# Recognition of a dynein light chain by an antibody Fv

A carboxylate buried at an interface gives up water and needs other partners in return. This was the problem posed by a site on the dynein light chain of Sordariomycetes, where an acid-rich helix lay among nonpolar side chains and scattered basic ones.

The target sequence was: MADAKSTSPAPREKLEAQVKSADMTEDMQQECIEVAQEAMAKFTIEKDIAQHIKRTFDERKGPTWHCIVGRNFGSFVTHETKHFIYFYLGHCAILLFKTQ

The starting antibody Fv was: VH: QVQLVQSGAEVKKPGASVKVSCKASGYNFDLSFMHWVRQAPGQGLEWMGRILPGFNTIKYAPRLQDRVTMTRDTSTSTVYMELSSLRSEDTAVYYCARLRYPTYSDPNPFDYWGQGTTVTVSS VL: DVVMTQSPLSLPVTLGQPASISCKSSQSLLDSEGNNYLNWFQQRPGQSPRRLIYKASNRDSGVPDRFSGSGSGTDFTLKISRVEAEDVGVYYCMQYLDSPHTFGQGTRLEIK

Predicted structure:
């Protein structure tokens, strides 16, 4: 994993991206991607990106959201129906899901 | 100004394929879902699928998934819908549509529809 | 697939009178945040569809306030408080909670 604090991120327009798995409504996926882009424009450290996404969704959609940002990881989680997305944006793999 | 401009009408024989284009302008093409909806003569609307162009993320209606292919060209902001193994019941007007919903950062989005592309399948 | 059932399928209305269209879904369209994932579309003769209502009750910008949507769960209604000549067309409900997205059969509104 690259040292995120030594890298000044360029604007993330036109990044290659791929939704790997989703159980989420279209409008929520739309918002998730927008918030992730905002987070990656503001922060370089993966933990700070994840924190921004999680806190934004807790504020807008109600608790409790969880977010993991990294390069390559396995995951197995239980989530509320229609509240799970796993996608790549640039070099980041982003997992976002809600529990009760 | 948002515009969706579709390719012209097509006449095809059964068993052929058709590829309809939808050129978008005036918005962030990469980050908005584009839907395809068709309407047979005198009939209701049928959802065919959607694509998220920047992510190339596609979901097809299960009834059509073996025959439909959606692609895009991000450099020209164009989506394509190709339907193969055409049958007479595929005769319809085919629409592309950008359906966005309010978000915190975009509270007043509009839907936009292409003008429709008539595909006639006849022997 | 979620089945959407509209009634009536044909709706003749006198100019200036109210109109009401029912849409019922085979499953609840309500999510855990209280949103109902139902759109209403209008298709005027010879034109592409136009969204009128999203999330069951929210009017799109530029849609006249004589149009209103209501309902929750499985039962939804589109009302036109005072029908005008330009309202002639076919009205569709569509659910967008689940894939595939599915439309009702349509309600043809005509001036009698």
């Amino acid at each position: 994993m690259a040292d995120a604090k030594s890298t000044s991120p360029a604007p993330r327009e036109k990044l290659e991206a791929q939704v790997k798995s989703a159980d989420m409504t279209e409008d929520m996926q739309q918002e998730c991607i927008e918030v992730a882009q905002e987070a990656m424009a503001k922060f370089t450290i993966e933990k700070d990106i994840a924190q921004h996404i999680k806190r934004t969704f807790d504020e807008r959609k109600g608790p409790t959201w969880h977010c993991i940002v990294g390069r390559n990881f396995g995951s197995f989680v239980t989530h509320e129906t229609k509240h799970f997305i796993y996608f790549y944006l640039g070099h980041c793999a982003i997992l976002l899901f809600k529990t009760q | 100004q948002v515009q969706l401009v579709q390719s012209g009408a097509e006449v095809k024989k059964p068993g052929a394929s058709v590829k309809v284009s939808c050129k978008a302008s005036g918005y962030n093409f990469d980050l908005s879902f584009m839907h395809w909806v068709r309407q047979a003569p005198g009939q209701g609307l049928e959802w065919m699928g959607r694509i998220l162009p920047g992510f190339n993320t596609i979901k097809y209606a299960p009834r059509l998934q073996d025959r439909v292919t959606m692609t895009r060209d991000t450099s020209t902001s164009t989506v394509y819908m190709e339907l193969s193994s055409l049958r007479s019941e595929d005769t319809a007007v085919y629409y592309c549509a950008r359906l966005r919903y309010p978000t915190y950062s975009d509270p007043n989005p509009f839907d936009y529809w292409g003008q429709g592309t008539t595909v006639t399948v006849s022997s | 697939d979620v089945v959407m059932t509209q009634s009536p399928l044909s709706l003749p209305v006198t100019l200036g009178q109210p109109a009401s269209i029912s849409c019922k879904s085979s499953q609840s369209l309500l999510d855990s945040e209280g949103n109902n994932y139902l759109n209403w579309f209008q298709q005027r003769p010879g034109q592409s569809p136009r969204r009128l209502i999203y999330k069951a009750s929210n009017r799109d910008s530029g849609v006249p306030d004589r149009f209103s949507g209501s309902g929750s769960g499985t039962d939804f209604t589109l009302k036109i408080s005072r029908v005008e000549a330009e309202d002639v067309g076919v009205y569709y409900c569509m659910q967008y909670l689940d894939s595939p997205h599915t439309f009702g059969q349509g309600t043809r509104l005509e001036i009698k």

All structures and outcomes here were computed, and none was measured. The prefixes H: and L: mark the antibody's heavy and light chains, each numbered sequentially; unprefixed residues belong to the target. Each candidate was made from, and compared with, the best design so far, called the template.

## 1. L:tyrosine 37 to leucine

Checked in silico, L:tyrosine 37 to leucine looked like a severe downgrade. The tyrosine, in CDR-L1, had lain against Thr25 and Asp27 and hydrogen-bonded to both. Leucine could not be placed reliably, but its side chain cannot form such bonds, a plausible reason for the loss.

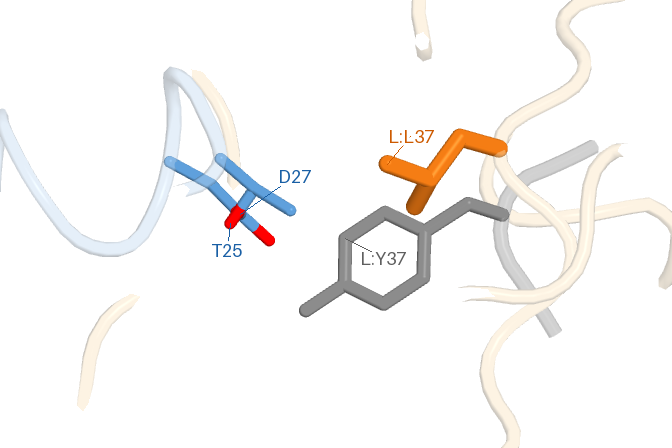
L:tyrosine 37 (gray) to leucine (orange), with the target's Thr25 and Asp27 (blue). Each close-up shows one of several predicted models, with close polar atoms joined by dashes; the text counts only contacts that most of the models share.

## 2. H:tyrosine 101 to arginine

Were the binder to take on H:tyrosine 101 to arginine, the predicted result would be a large loss of binding. This CDR-H3 tyrosine had rested on Asp27 and made a backbone hydrogen bond to Gln30. Although arginine's charge complemented the acidic helix, its geometry remained uncertain.

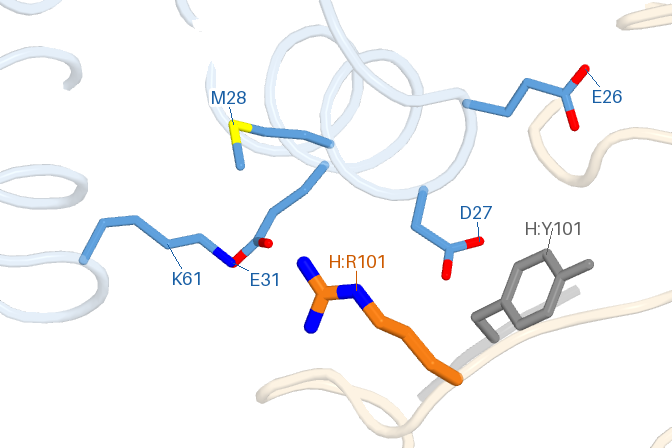
H:tyrosine 101 to arginine, with Glu26, Asp27, Met28, Glu31 and Lys61.

## 3. H:asparagine 56 to arginine

With H:asparagine 56 to arginine installed, the Fv was predicted to be a superior binder. Asparagine, in CDR-H2, had made no lasting target contact. The longer, cationic arginine formed a salt bridge with Glu16, and its backbone hydrogen-bonded to that of Ala17. This candidate became the template.

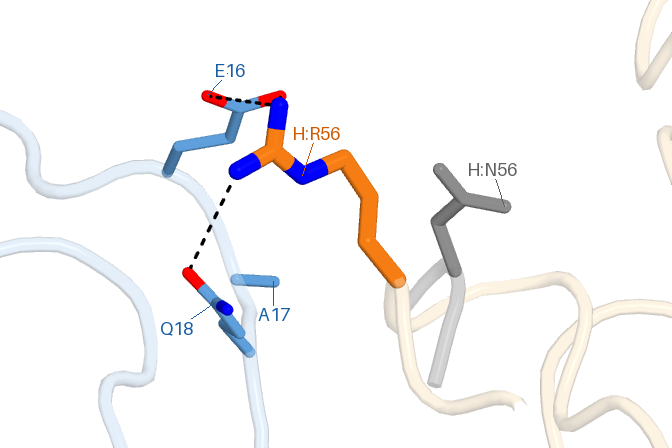
H:asparagine 56 to arginine, with Glu16, Ala17 and Gln18.

## 4. H:arginine 56 to glutamate

In silico, H:arginine 56 to glutamate appeared to be a downgrade. The links to Glu16 and Ala17 both vanished. Since neither a neutral amide nor an acid engaged this loop steadily, positive charge and reach probably underlay the advantage of arginine, which was retained.

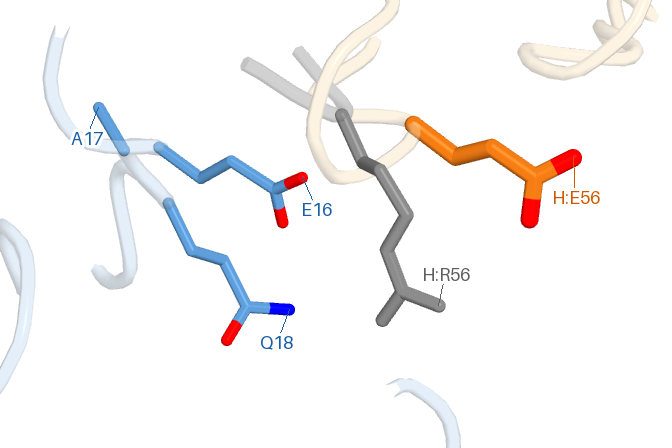
H:arginine 56 to glutamate, with Glu16, Ala17 and Gln18.

## 5. H:phenylalanine 33 to threonine

Changing H:phenylalanine 33 to threonine would, by prediction, weaken binding greatly. The CDR-H1 ring had pressed against Glu26 and Gln30, whose methylene groups offer packing surface despite their polar tips. Threonine had no dependable placement and was presumably too small to substitute.

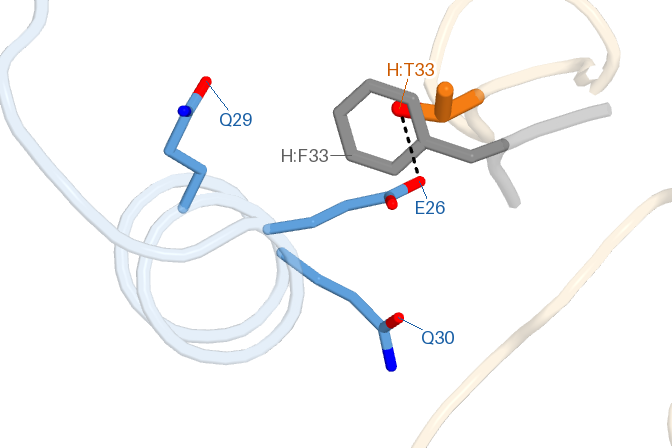
H:phenylalanine 33 to threonine, with Glu26, Gln29 and Gln30.

## 6. L:tyrosine 37 to arginine

With L:tyrosine 37 to arginine in place, the modelled binder was far inferior. In this template, tyrosine hydrogen-bonded to Thr25 and lay against both it and Asp27. Arginine could in principle pair with the aspartate, but no trustworthy arrangement emerged, suggesting that charge could not replace the ring's fit.

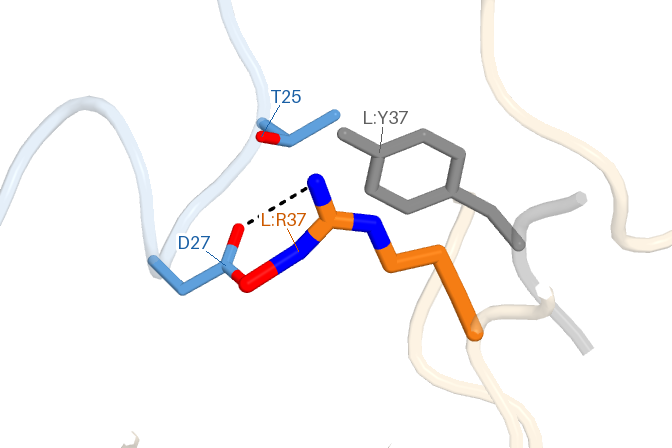
L:tyrosine 37 to arginine, with Thr25 and Asp27.

## 7. L:tyrosine 37 to serine

On computation, L:tyrosine 37 to serine looked like a major step down. Serine kept a hydroxyl, but on a much shorter side chain. Its contacts were unresolved; it probably could neither reach Thr25 nor cover Asp27 as tyrosine had.

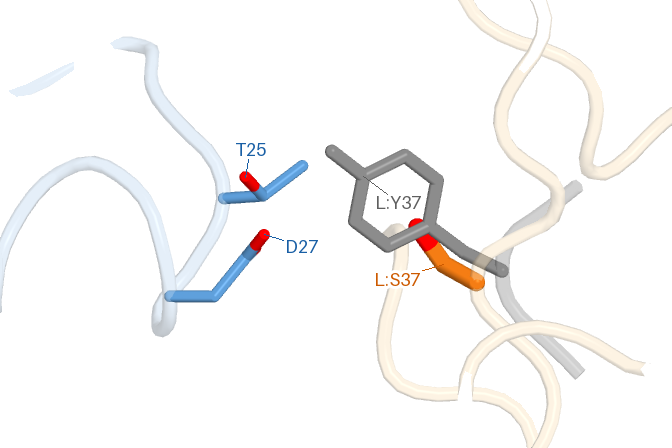
L:tyrosine 37 to serine, with Thr25 and Asp27.

## 8. L:glutamate 33 to glutamine

Were L:glutamate 33 changed to glutamine, essentially no change in binding would be expected. The CDR-L1 glutamate had a salt bridge to Lys98 and a hydrogen bond to His83. Glutamine instead leaned on Lys61 and hydrogen-bonded to its backbone, while H:Phe33 gained contact with Gln29. The exchanges apparently balanced, and the template kept glutamate.

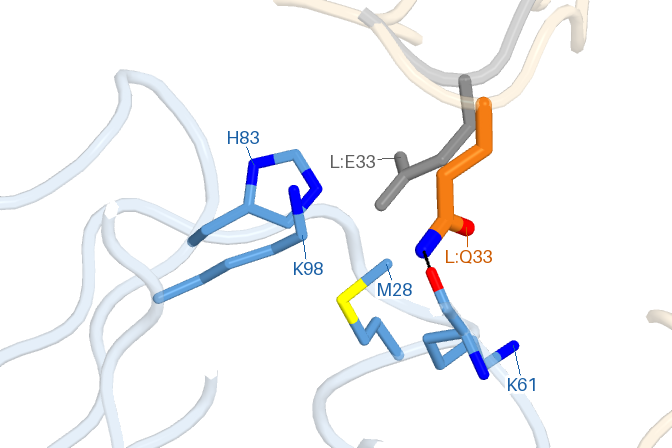
L:glutamate 33 to glutamine, with Met28, Lys61, His83 and Lys98.

## 9. H:phenylalanine 55 to tyrosine

Carrying H:phenylalanine 55 to tyrosine, the Fv was predicted to be a much poorer binder. The CDR-H2 ring had nestled among Ala17, Gln18, Ile33 and Leu89. Tyrosine's position was uncertain, but in this largely nonpolar patch its hydroxyl may have lacked room or a hydrogen-bonding partner.

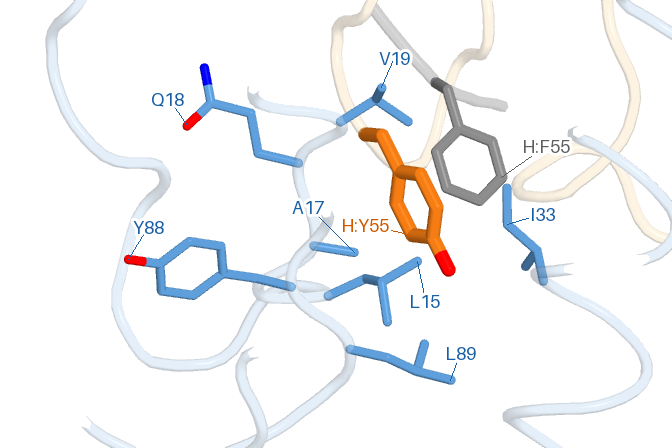
H:phenylalanine 55 to tyrosine, with Ala17, Gln18, Val19, Ile33 and Leu89.

## 10. L:tyrosine 37 to histidine

Examined in silico, L:tyrosine 37 to histidine registered as a steep downgrade. Histidine offered a ring and hydrogen-bonding groups, yet could not be located with confidence. Its result, with those of leucine, arginine and serine, implied that Thr25 and Asp27 favored tyrosine's particular length and shape.

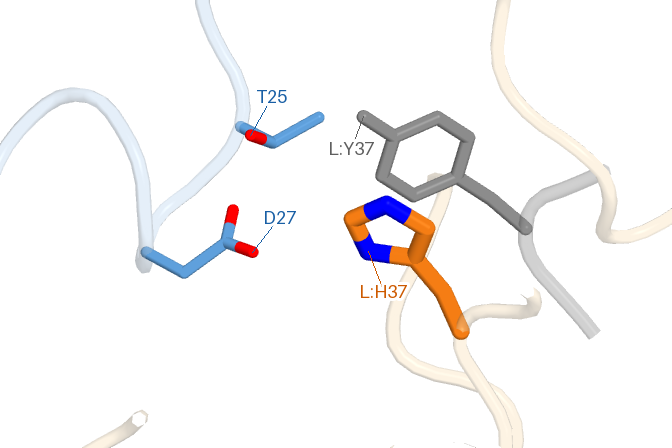
L:tyrosine 37 to histidine, with Thr25 and Asp27.

## 11. H:threonine 103 to tyrosine

Taking on H:threonine 103 to tyrosine would bring a large computed loss of binding. This CDR-H3 threonine had only grazed Glu34, so lost contacts did not explain the result. No reliable geometry was found for tyrosine, whose bulk may have disturbed the loop.

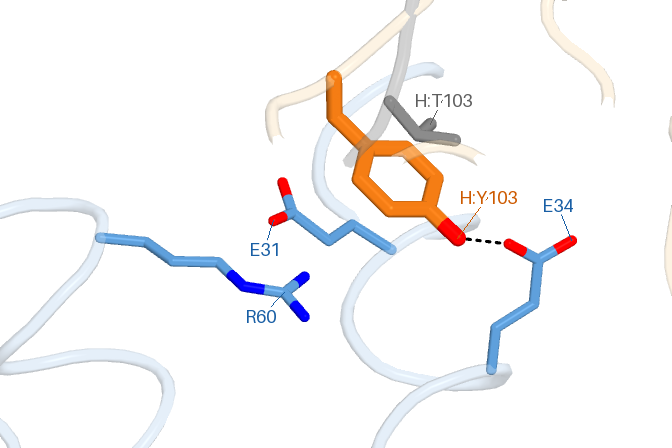
H:threonine 103 to tyrosine, with Glu31, Glu34 and Arg60.

## 12. H:tyrosine 101 to leucine

With H:tyrosine 101 to leucine installed, the binder was predicted to be inferior. Leucine still rested on Asp27, and H:Phe55 gained contact with Val19, so the contacts gave no clear cause. Given arginine's larger loss, an aromatic ring seemed to suit this position.

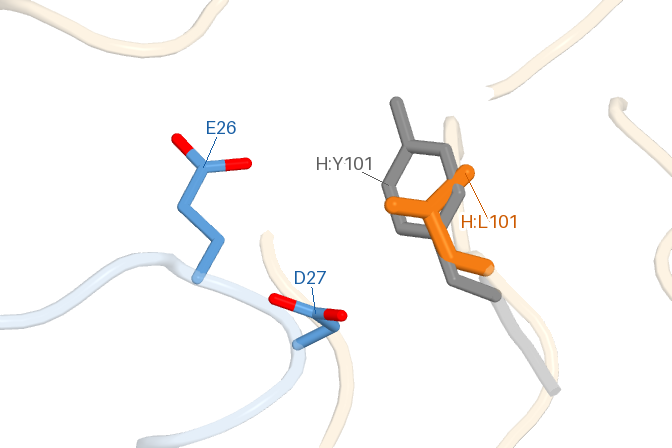
H:tyrosine 101 to leucine, with Glu26 and Asp27.

## 13. H:threonine 57 to serine

Checked computationally, H:threonine 57 to serine looked like a large upgrade. Serine stayed against Val19 but lost threonine's hydrogen bond to its backbone. H:Phe55 now met Val19 and formed a backbone-to-backbone hydrogen bond with it, while H:Phe33 reached Gln29. Removing a methyl group may have let CDR-H2 settle better against the target strand. This candidate became the template.

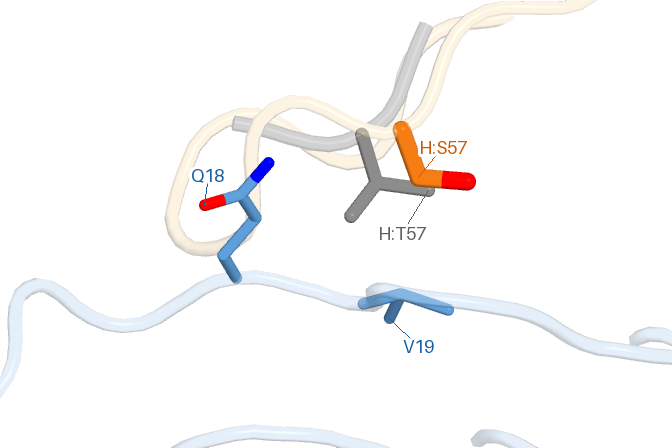
H:threonine 57 to serine, with Gln18 and Val19.

## 14. L:histidine 101 to arginine

Were the Fv to adopt L:histidine 101 to arginine, weaker binding would be expected. The CDR-L3 histidine had both lain against Glu26 and hydrogen-bonded to it; arginine offered only a salt bridge. With H:Arg50 already paired to that glutamate, a second cation perhaps added less than the ring had. Histidine stayed.

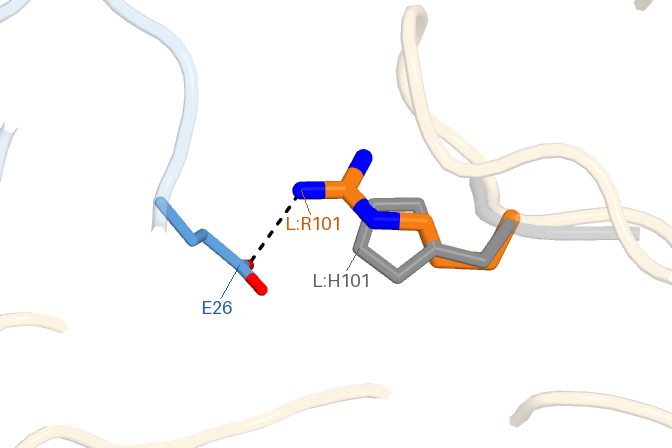
L:histidine 101 to arginine, with Glu26.

## 15. H:leucine 31 to glutamine

With H:leucine 31 to glutamine in place, the modelled binder was roughly equivalent. The CDR-H1 leucine had leaned on Gln37, whereas glutamine hydrogen-bonded to it and touched Ile33. The cost of desolvating the amide may have offset the new bond, and leucine was kept.

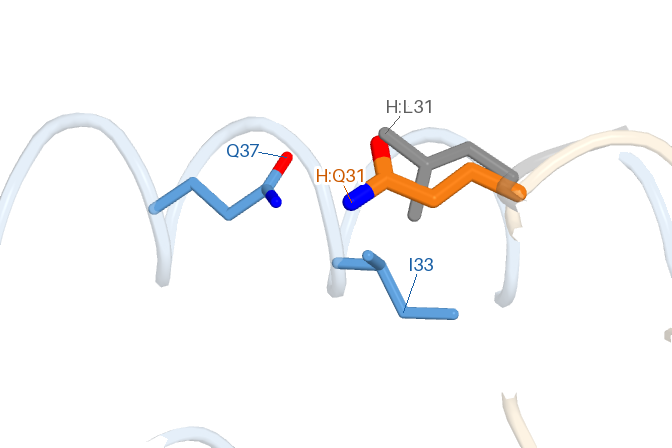
H:leucine 31 to glutamine, with Ile33 and Gln37.

## 16. H:tyrosine 104 to threonine

In silico, H:tyrosine 104 to threonine looked like a wash. The CDR-H3 tyrosine had lain against Arg60, which threonine merely brushed, so that contact probably contributed little. The mutation was not carried forward.

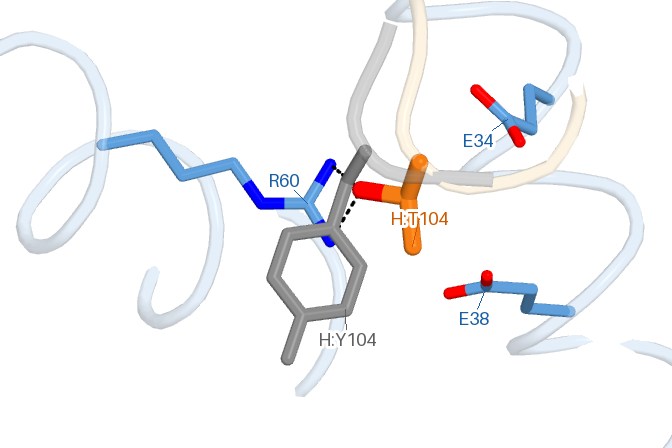
H:tyrosine 104 to threonine, with Glu34, Glu38 and Arg60.

## The resulting design and the site's preferences

Candidate 13 was the best overall, predicted to bind far better than the starting Fv. It combined H:asparagine 56 to arginine with H:threonine 57 to serine.

Its sequence was: VH: QVQLVQSGAEVKKPGASVKVSCKASGYNFDLSFMHWVRQAPGQGLEWMGRILPGFRSIKYAPRLQDRVTMTRDTSTSTVYMELSSLRSEDTAVYYCARLRYPTYSDPNPFDYWGQGTTVTVSS VL: DVVMTQSPLSLPVTLGQPASISCKSSQSLLDSEGNNYLNWFQQRPGQSPRRLIYKASNRDSGVPDRFSGSGSGTDFTLKISRVEAEDVGVYYCMQYLDSPHTFGQGTRLEIK

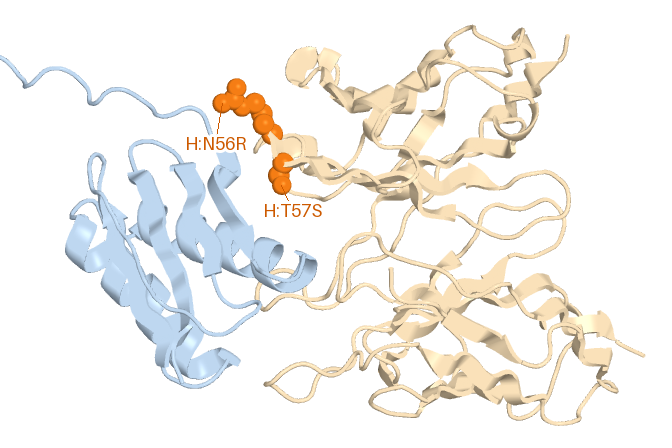
The final complex, with the target pale blue, the binder pale orange, and H:Arg56 and H:Ser57 as orange spheres.

The predictions favored rings against the acidic helix and its approach: L:Tyr37 at Thr25 and Asp27, H:Tyr101 at Asp27, and H:Phe33 and L:His101 at Glu26. Around them, H:Arg50, L:Lys55 and H:Arg100 paired with Glu26, Asp27 and Glu34, respectively, although no mutation tested these bridges. In CDR-H2, the preference was for nonpolar phenylalanine at H:55, a long cation at H:56 to reach Glu16, and a small serine at H:57 beside Val19.

Positions H:31, H:104 and L:33 each tolerated the one alternative tried. The predictions disfavored trading interface rings for arginine merely because an acid lay nearby, as well as a hydroxyl on H:Phe55, an acid at H:56 and a bulky ring at H:103. Added positive charge was favored only where it made a new contact without sacrificing an existing one.